# Substitutions in a minibinder for sporulation protein YabP

The target is sporulation protein YabP from Proteinivoraceae.

Target sequence: MSLEKQRENKEHKLVLTNQKKLEITGIEEVDSFNQEEIILVTFDNDLLAIKGEDLNVKNLSTDVGKVSIEGTVYEIIYAADKDSGKKGKGIIGKLFR

Starting minibinder sequence: SDEERKAKLALQQQMFEVYNAVLAQVRAILALGLSPEESRRRRQAVGMRHLARILELERKVEAMGSPSMDRFFDNFVDNVADLLAMN

Here is the predicted structure of the unmutated complex.
């Protein structure tokens, strides 16, 4: 396997088309979802919040951790969960739940 | 591990497949402009159609022993219930 393919398999990349279609790689799992908010966990265990309207997860791919989301996207927000003593539920998890 | 991550994502994909099927079926019912009573009956039928699969997914999630997957499954069930309650 080439070095370029190894880098792509571990990449975290977002492609947003027309505010309506969002494709993301490098996702460890979906933390929670509804039609207005989707919370994702990246390979680095950071939280990623997608806020919008009529949001819908269309597909998940296991190879590169790809999540395909459709709907109207208003906000894309990253937060690191690196504060000591707040295991399992950081401030960002509380604010975006 | 990489194997655990792939197993989690595969199971979450199966739950999203159910959610998306229910969403499409409920939207089709709402588009018909039925009376509230008939709309409810048809949405209940959608729920019954998917019940066995949801229960199977529950067993798979329980077998993983992952607290994050338990929470995700509860979130998934709440969202399916919300779809079935649409009017």
């Amino acid at each position: 396997m080439s070095l370029e393919k190894q880098r792509e398999n571990k990449e975290h990349k977002l492609v947003l088309t027309n505010q309506k279609k969002l494709e993301i790689t490098g996702i460890e799992e979906v933390d929670s979802f509804n039609q207005e908010e989707i919370i994702l966990v990246t390979f680095d265990n950071d939280l990623l919040a997608i806020k919008g309207e009529d949001l819908n997860v269309k597909n998940l791919s296991t190879d590169v951790g790809k999540v395909s989301i459709e709907g109207t996207v208003y906000e894309i927000i990253y937060a690191a969960d690196k504060d000591s003593g707040k295991k399992g539920k950081g401030i960002i998890g509380k604010l975006f739940r | 591990s990489d194997e655990e991550r792939k197993a989690k994502l595969a199971l979450q994909q199966q739950m999203f497949e159910v959610y998306n099927a229910v969403l499409a079926q409920v939207r089709a019912i709402l588009a018909l402009g039925l009376s509230p009573e008939e709309s409810r009956r048809r949405r209940q039928a959608v729920g019954m159609r998917h019940l066995a699969r949801i229960l199977e997914l529950e067993r798979k999630v329980e077998a993983m022993g992952s607290p994050s997957m338990d929470r995700f499954f509860d979130n998934f069930v709440d969202n399916v219930a919300d779809l079935l309650a649409m009017n």

All structures and outcomes described here are computational predictions, judged at the binding interface, and none has been measured.

## The contact with target Phe33 and the helix 2 surface

The first trial puts threonine in place of the binder's Asn79, a helix 3 residue that hydrogen bonds to the backbone of target Phe33 and rests against Phe33 and Asn34. The substitution is predicted to be neutral, and the starting design remains the current lead. Threonine still touches both residues but gives up the hydrogen bond. Elsewhere, binder Arg27 gains a salt bridge to target Asp54, while binder Leu9 loses contact with target Glu28 and binder Gln13 loses its hydrogen bond to target Asn59. These gains and losses may roughly cancel.

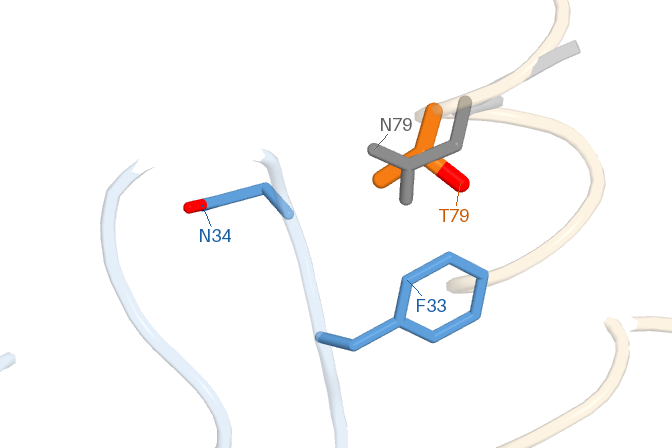
Threonine in place of binder Asn79 beside target Phe33 and Asn34, with the old side chain in gray, the new one in orange and target residues in blue. These views use one predicted model apiece and draw its polar contacts as dashes; the text counts only contacts that most of the models share.

Trial 2 places glutamate at the binder's Leu55, on helix 2, where the leucine has no stable contact with the target. This is predicted to strengthen binding greatly, and the variant becomes the current lead. Glu55 makes no stable contact either, so the contacts do not explain the gain. One possibility is that a charged side chain suits this surface better than a hydrophobic one and helps the binder settle into a single pose.

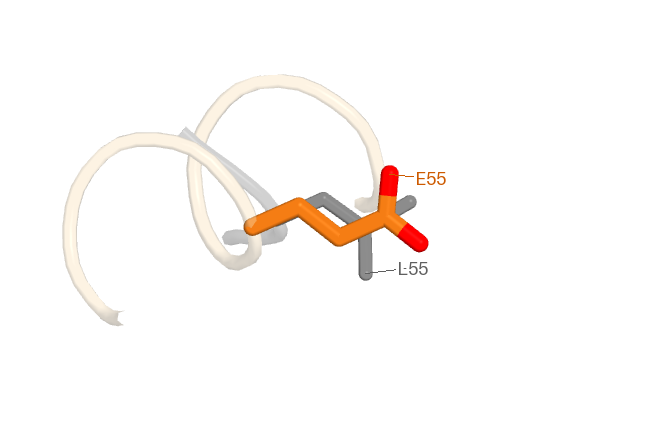
Glutamate in place of binder Leu55, with no target residue close enough to be drawn.

Trial 3 combines isoleucine in place of Phe72 with histidine in place of Leu83, both on the binder's helix 3. Phe72 lies against target Val30 and Phe33, whereas Leu83 only grazes target Gln35. The pair is predicted to be strongly deleterious and is dropped. The variant has no reliably modelled position on the target, so its contacts cannot be read. Removing an aromatic ring from a hydrophobic patch is a plausible cause, since isoleucine is smaller and differently shaped, but the histidine may also contribute.

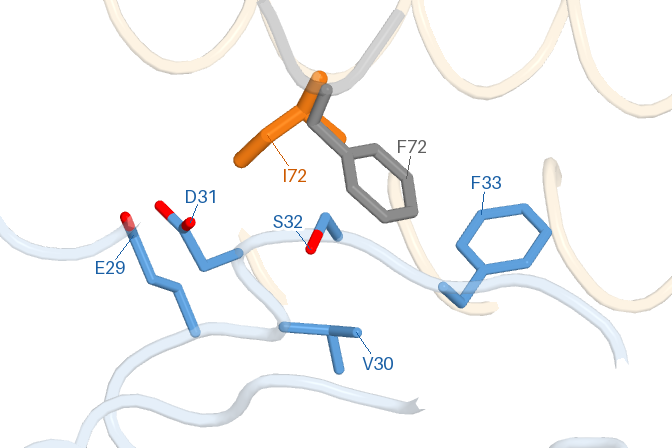
Isoleucine in place of binder Phe72, shown with target residues Glu29 through Phe33.

## Around target Glu29 and along the strand to Asn34

In trial 4, arginine replaces the binder's Lys8 on helix 1, and glutamine replaces its Ser68 on helix 3. Both original residues engage target Glu29, the lysine through a salt bridge and the serine through a hydrogen bond. Predicted binding weakens sharply, so the current lead stands. Arg8 forms salt bridges with both Glu28 and Glu29, but Gln68 only brushes Glu29. The longer glutamine may fit poorly where serine made a short-range bond, although the substitutions cannot be judged separately. An added salt bridge does not guarantee a better design.

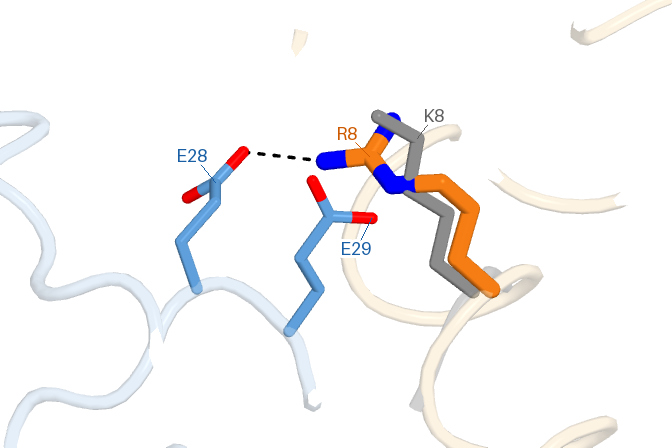
Arginine in place of binder Lys8, shown with target Glu28 and Glu29.

Trial 5 tests aspartate in place of binder Asn79, which in the current lead still bonds to the backbone of target Phe33 and touches Phe33 and Asn34. The substitution is predicted to be highly deleterious and is discarded. No dependable pose emerges. Aspartate has nearly the shape of asparagine, but it carries a negative charge and cannot donate a hydrogen bond. Because threonine lost that bond with little effect, the likelier problem is the charge, brought close to an acidic stretch of the target.

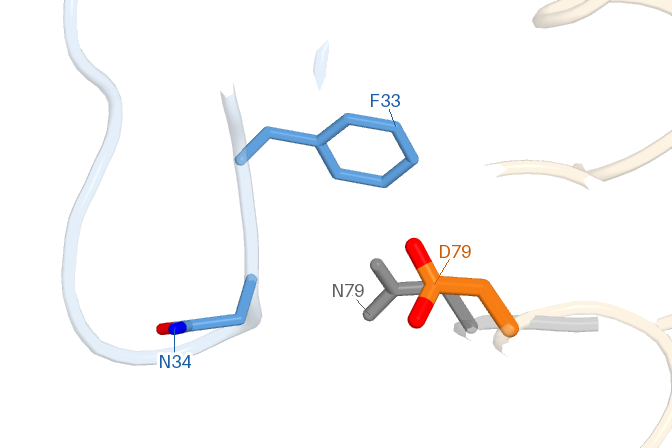
Aspartate in place of binder Asn79, shown with target Phe33 and Asn34.

## Helix 2 and the rim near target Gln35

Trial 6 puts lysine in place of the binder's Arg43, a helix 2 residue without any lasting target contact. The prediction is neutral, and arginine stays. Lysine also remains clear of the target and preserves the positive charge, which probably leaves the interface much as it was.

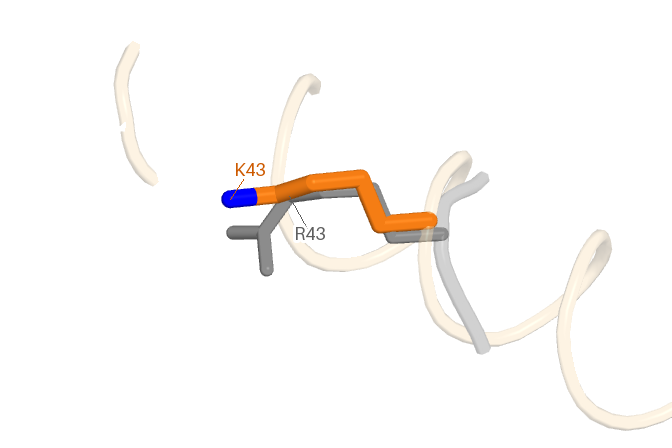
Lysine in place of binder Arg43, with no target residue near enough to be drawn.

Trial 7 pairs arginine in place of binder Leu23 with threonine in place of binder Asn79. Leu23, on helix 1, makes only glancing contact with target Gln35, while Asn79 has its backbone hydrogen bond to target Phe33 and its contacts with Phe33 and Asn34. Together they are predicted to strengthen binding, and both join Glu55 in the current lead.

Arg23 lies against target Asn56, and Thr79 this time retains the hydrogen bond along with the other contacts. Binder Leu9 also gains contact with target Leu60. A long side chain with a polar tip may suit this polar rim better than leucine does. The earlier neutral result for threonine hints that arginine matters, but that trial used a different background and arginine is never tested alone, so the credit belongs to the pair.

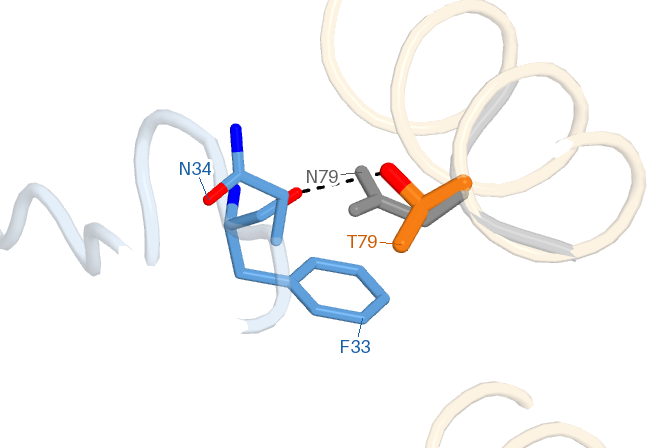
Threonine in place of binder Asn79 beside target Phe33 and Asn34, with the old binder laid onto the new pose.

In trial 8, leucine takes the place of the binder's Ile54, which sits on helix 2 and has no persistent contact with the target. Predicted binding is essentially unchanged, and the substitution is not kept. Leucine forms no persistent contact either, and exchanging hydrophobic side chains of the same size probably disturbs little here.

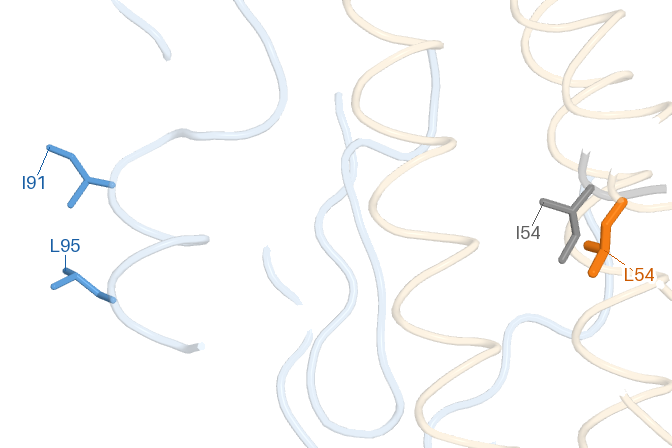
Leucine in place of binder Ile54, shown with target Ile91 and Leu95.

## The site between target Glu28 and Thr62

Trial 9 makes the opposite exchange on helix 1, with isoleucine in place of binder Leu9. This leucine nestles among target Glu28, Leu60 and Thr62. The substitution is predicted to weaken binding substantially, so leucine remains. Ile9 keeps Leu60 and Thr62 but no longer reaches Glu28, and the neighboring binder Lys8 loses its salt bridge to target Glu29. Isoleucine branches right next to the backbone, which may make it an awkward fit and shift this part of the helix. A swap that mattered little away from the interface can be costly within it.

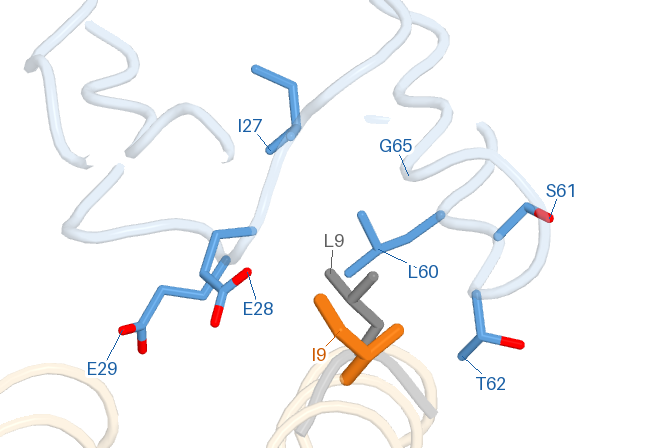
Isoleucine in place of binder Leu9, shown with target residues including Glu28, Glu29, Leu60 and Thr62.

## Positions bordering the interface on helices 2 and 3

Trial 10 introduces tryptophan in place of the binder's Phe73. Unlike its neighbor Phe72, this helix 3 residue has no stable target contact. The change is predicted to be neutral and is left out. The larger ring finds no stable partner, which probably explains why it adds nothing, and binder Leu9 loses contact with target Leu60 at little apparent cost.

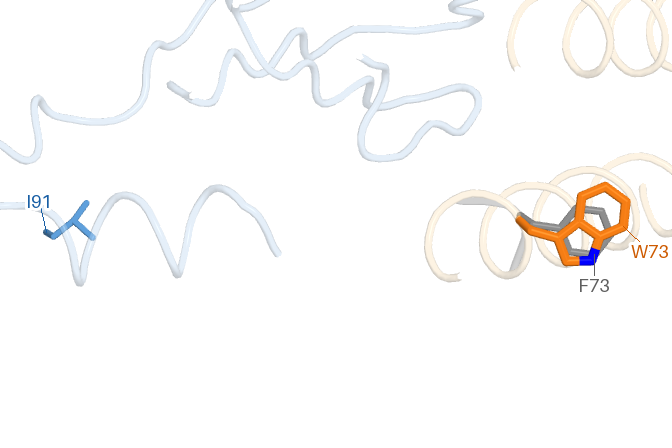
Tryptophan in place of binder Phe73, shown with target Ile91.

Trial 11 puts leucine back in place of binder Glu55, which has no lasting contact with the target. The reversal is predicted to be strongly deleterious, and glutamate is retained. Leu55 again makes no lasting contact, though binder Gln13 loses a hydrogen bond to the backbone of target Leu60. That distant change does not clearly account for so large an effect. Still, the preference for glutamate now holds in both directions and in different backgrounds.

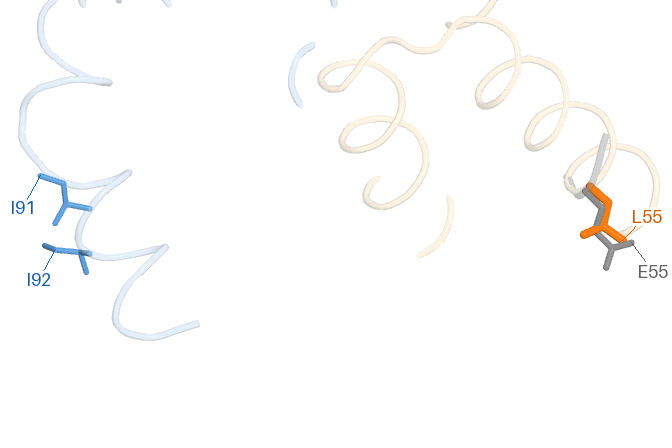
Leucine in place of binder Glu55, shown with target Ile91 and Ile92.

Trial 12 places glutamate at the binder's Met48, another helix 2 residue with no steady partner on the target. This is predicted to be beneficial, and Glu48 enters the current lead alongside Arg23, Glu55 and Thr79. It gains no contact, and binder Asn20 even loses its hydrogen bond to target Asn56, so the contacts leave the improvement unexplained. As at position 55, replacing a hydrophobic side chain with an acidic one may help indirectly, perhaps by offsetting the many arginines on this helix.

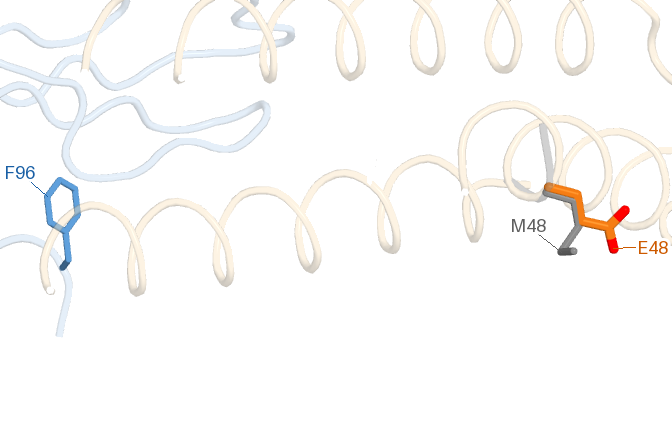
Glutamate in place of binder Met48, shown with target Phe96.

## Helix 1 against target Val30 and Leu60

Trial 13 shortens neighboring binder side chains, with aspartate in place of Gln12 and asparagine in place of Gln13. Gln12 touches target Val30 and hydrogen bonds to its backbone, while Gln13 rests on target Leu60. The pair is predicted to weaken binding and is not adopted.

Asn13 keeps the Leu60 contact and adds a bond to its backbone, but Asp12 only skims Val30 and Leu60 and makes no backbone bond. Binder Lys8 and Ser68 both lose their bonds to target Glu29, and binder Leu9 slips away from target Glu28. New contacts from binder Asn20, Phe72 and Leu83, to target Asn56, Asp31 and Gln35 respectively, evidently do not compensate. Losing the Val30 anchor is a reasonable explanation, though this trial cannot separate the substitutions.

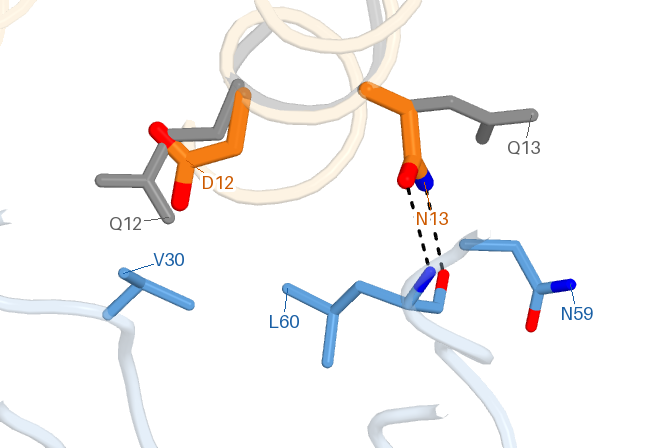
Aspartate in place of binder Gln12 and asparagine in place of Gln13, shown with target Val30, Asn59 and Leu60, with the old binder laid onto the new pose.

Trial 14 tries lysine in place of binder Leu9, the residue seated among target Glu28, Leu60 and Thr62. The prediction is deleterious, though less so than for isoleucine, and the current lead is unchanged. Lys9 still touches Leu60 and Thr62 and hydrogen bonds to the backbone of Glu28. Binder Arg5 gains a salt bridge to Glu28 but loses its contact with target Phe43 and its bond to the Thr62 backbone. Binder Gln12 shifts its packing from target Val30 to Leu60, and binder Asn20 regains its bond to target Asn56. A charged tip in this partly nonpolar site seems to rearrange the neighbors at a net cost.

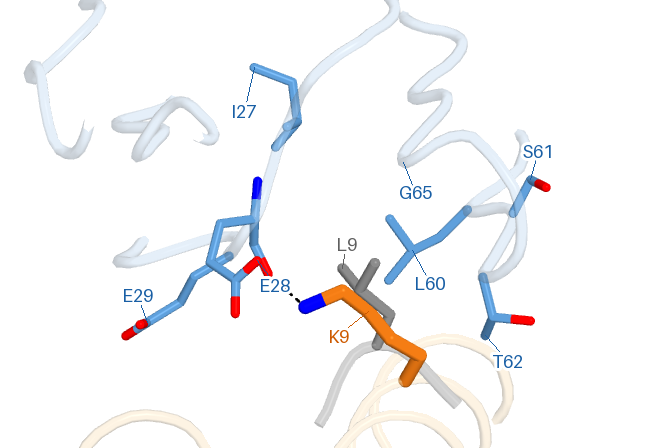
Lysine in place of binder Leu9, shown with target residues including Glu28, Leu60 and Thr62.

Trial 15 changes binder Gln12 alone, putting leucine in place of the side chain that touches target Val30 and bonds to its backbone. Binding is predicted to weaken markedly, so glutamine stays. Leu12 contacts target Leu60 instead and cannot form the hydrogen bond. Binder Lys8 and Leu9 lose their hold on target Glu29 and Glu28, while binder Asn20 and Phe72 pick up target Asn56 and Asp31. The same losses accompany aspartate here, suggesting that glutamine's reach and its amide together hold helix 1 in register with the target strand.

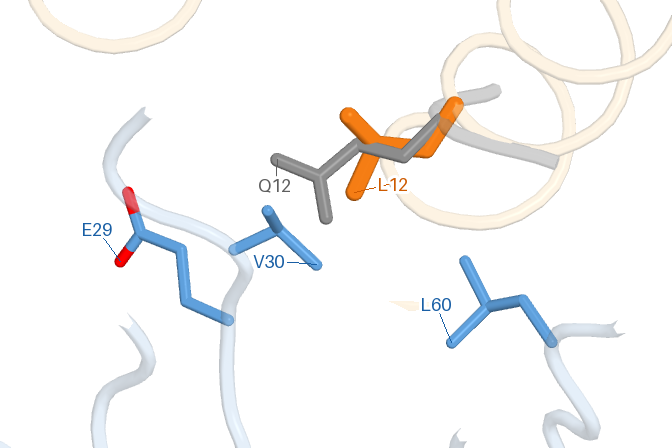
Leucine in place of binder Gln12, shown with target Glu29, Val30 and Leu60.

In trial 16, methionine replaces binder Leu9 in its site among target Glu28, Leu60 and Thr62. This substitution is predicted to be neutral, and the current lead keeps leucine. Met9 maintains contact with Glu28 and Leu60 and trades Thr62 for target Gly65. Taken with isoleucine and lysine, the result suggests that the site prefers a nonpolar side chain that is unbranched next to the backbone and able to lie against Glu28.

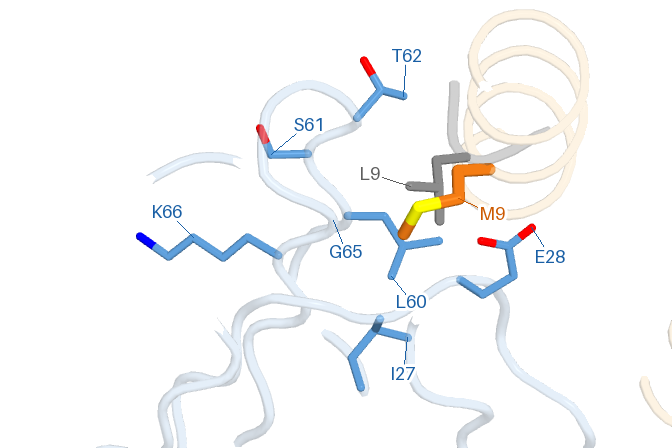
Methionine in place of binder Leu9, shown with target residues including Glu28, Leu60, Thr62 and Gly65.

## The binder's N-terminus and the contact with target Ser32

Trial 17 combines glutamine in place of binder Asp2 with valine in place of binder Asn75. Asp2, at the start of helix 1, has no stable target contact. Asn75, on helix 3, touches target Ser32 and hydrogen bonds to the backbone of Phe33. The pair leaves predicted binding about the same and is not carried forward. Gln2 remains free of the target, and Val75 rests against Ser32 and Phe33 without the hydrogen bond. Binder Arg5 also loses its bond to the backbone of target Thr62. Nonpolar contact may make up for the lost bonds, although opposing effects of the substitutions cannot be excluded.

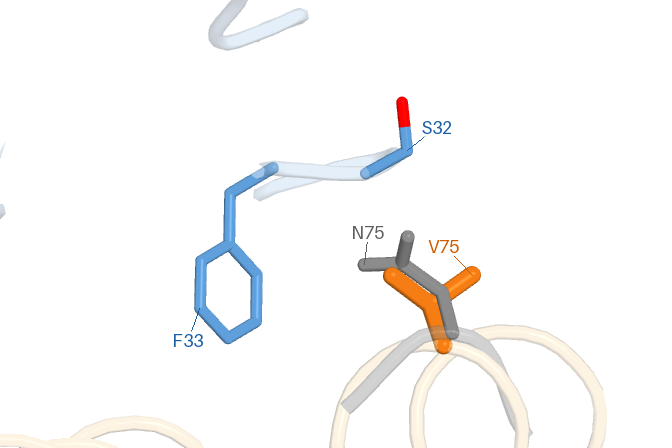
Valine in place of binder Asn75, shown with target Ser32 and Phe33.

## What YabP asks of a binder

The best design overall comes from trial 12, with arginine in place of Leu23, glutamate in place of both Met48 and Leu55, and threonine in place of Asn79. It is predicted to bind far more strongly than the starting design, and its interface is modelled with confidence.

Final minibinder sequence: SDEERKAKLALQQQMFEVYNAVRAQVRAILALGLSPEESRRRRQAVGERHLARIEELERKVEAMGSPSMDRFFDNFVDTVADLLAMN

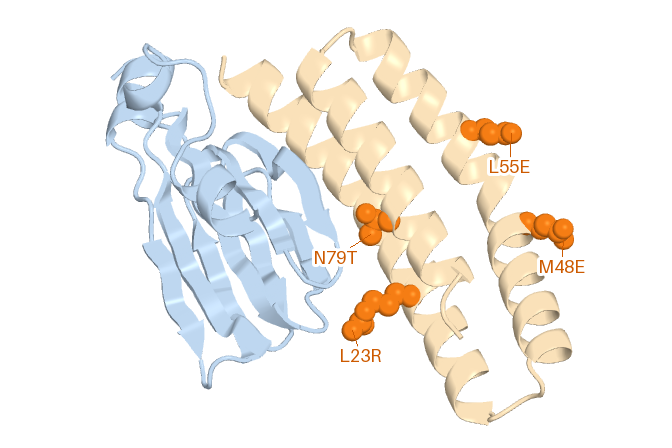
The final complex, with the target in pale blue, the binder in pale orange and the side chains that differ from the start as orange spheres.

The predictions favor a hydrophobic center covering target Val30, Phe33, Val57 and Leu60. Binder Phe16 touches all of these, with Tyr19, Phe72 and Phe76 also gathering around Phe33. Of these aromatic residues, only Phe72 is varied, and only as part of a pair, so their importance rests mostly on the modelled structure.

Around that center, the predictions favor polar side chains that reach the target's backbone: binder Gln12 to Val30, Asn20 to Val57, and Asn75 and Thr79 to Phe33. Gln12 appears especially sensitive, whereas position 75 tolerates valine in the pair tested and position 79 accepts asparagine or threonine. Position 9 does best with leucine or methionine. Binder Lys8 and Ser68 hold target Glu29, Arg5 lies against target Glu28 and Phe43, and Arg23 covers target Asn56. On helix 2, glutamate is favored at positions 48 and 55 despite making no stable contact.

The predictions argue against isoleucine or lysine at binder position 9, leucine at 12 or 55, and aspartate at 79. They also disfavor the combinations Ile72 with His83, Arg8 with Gln68, and Asp12 with Asn13.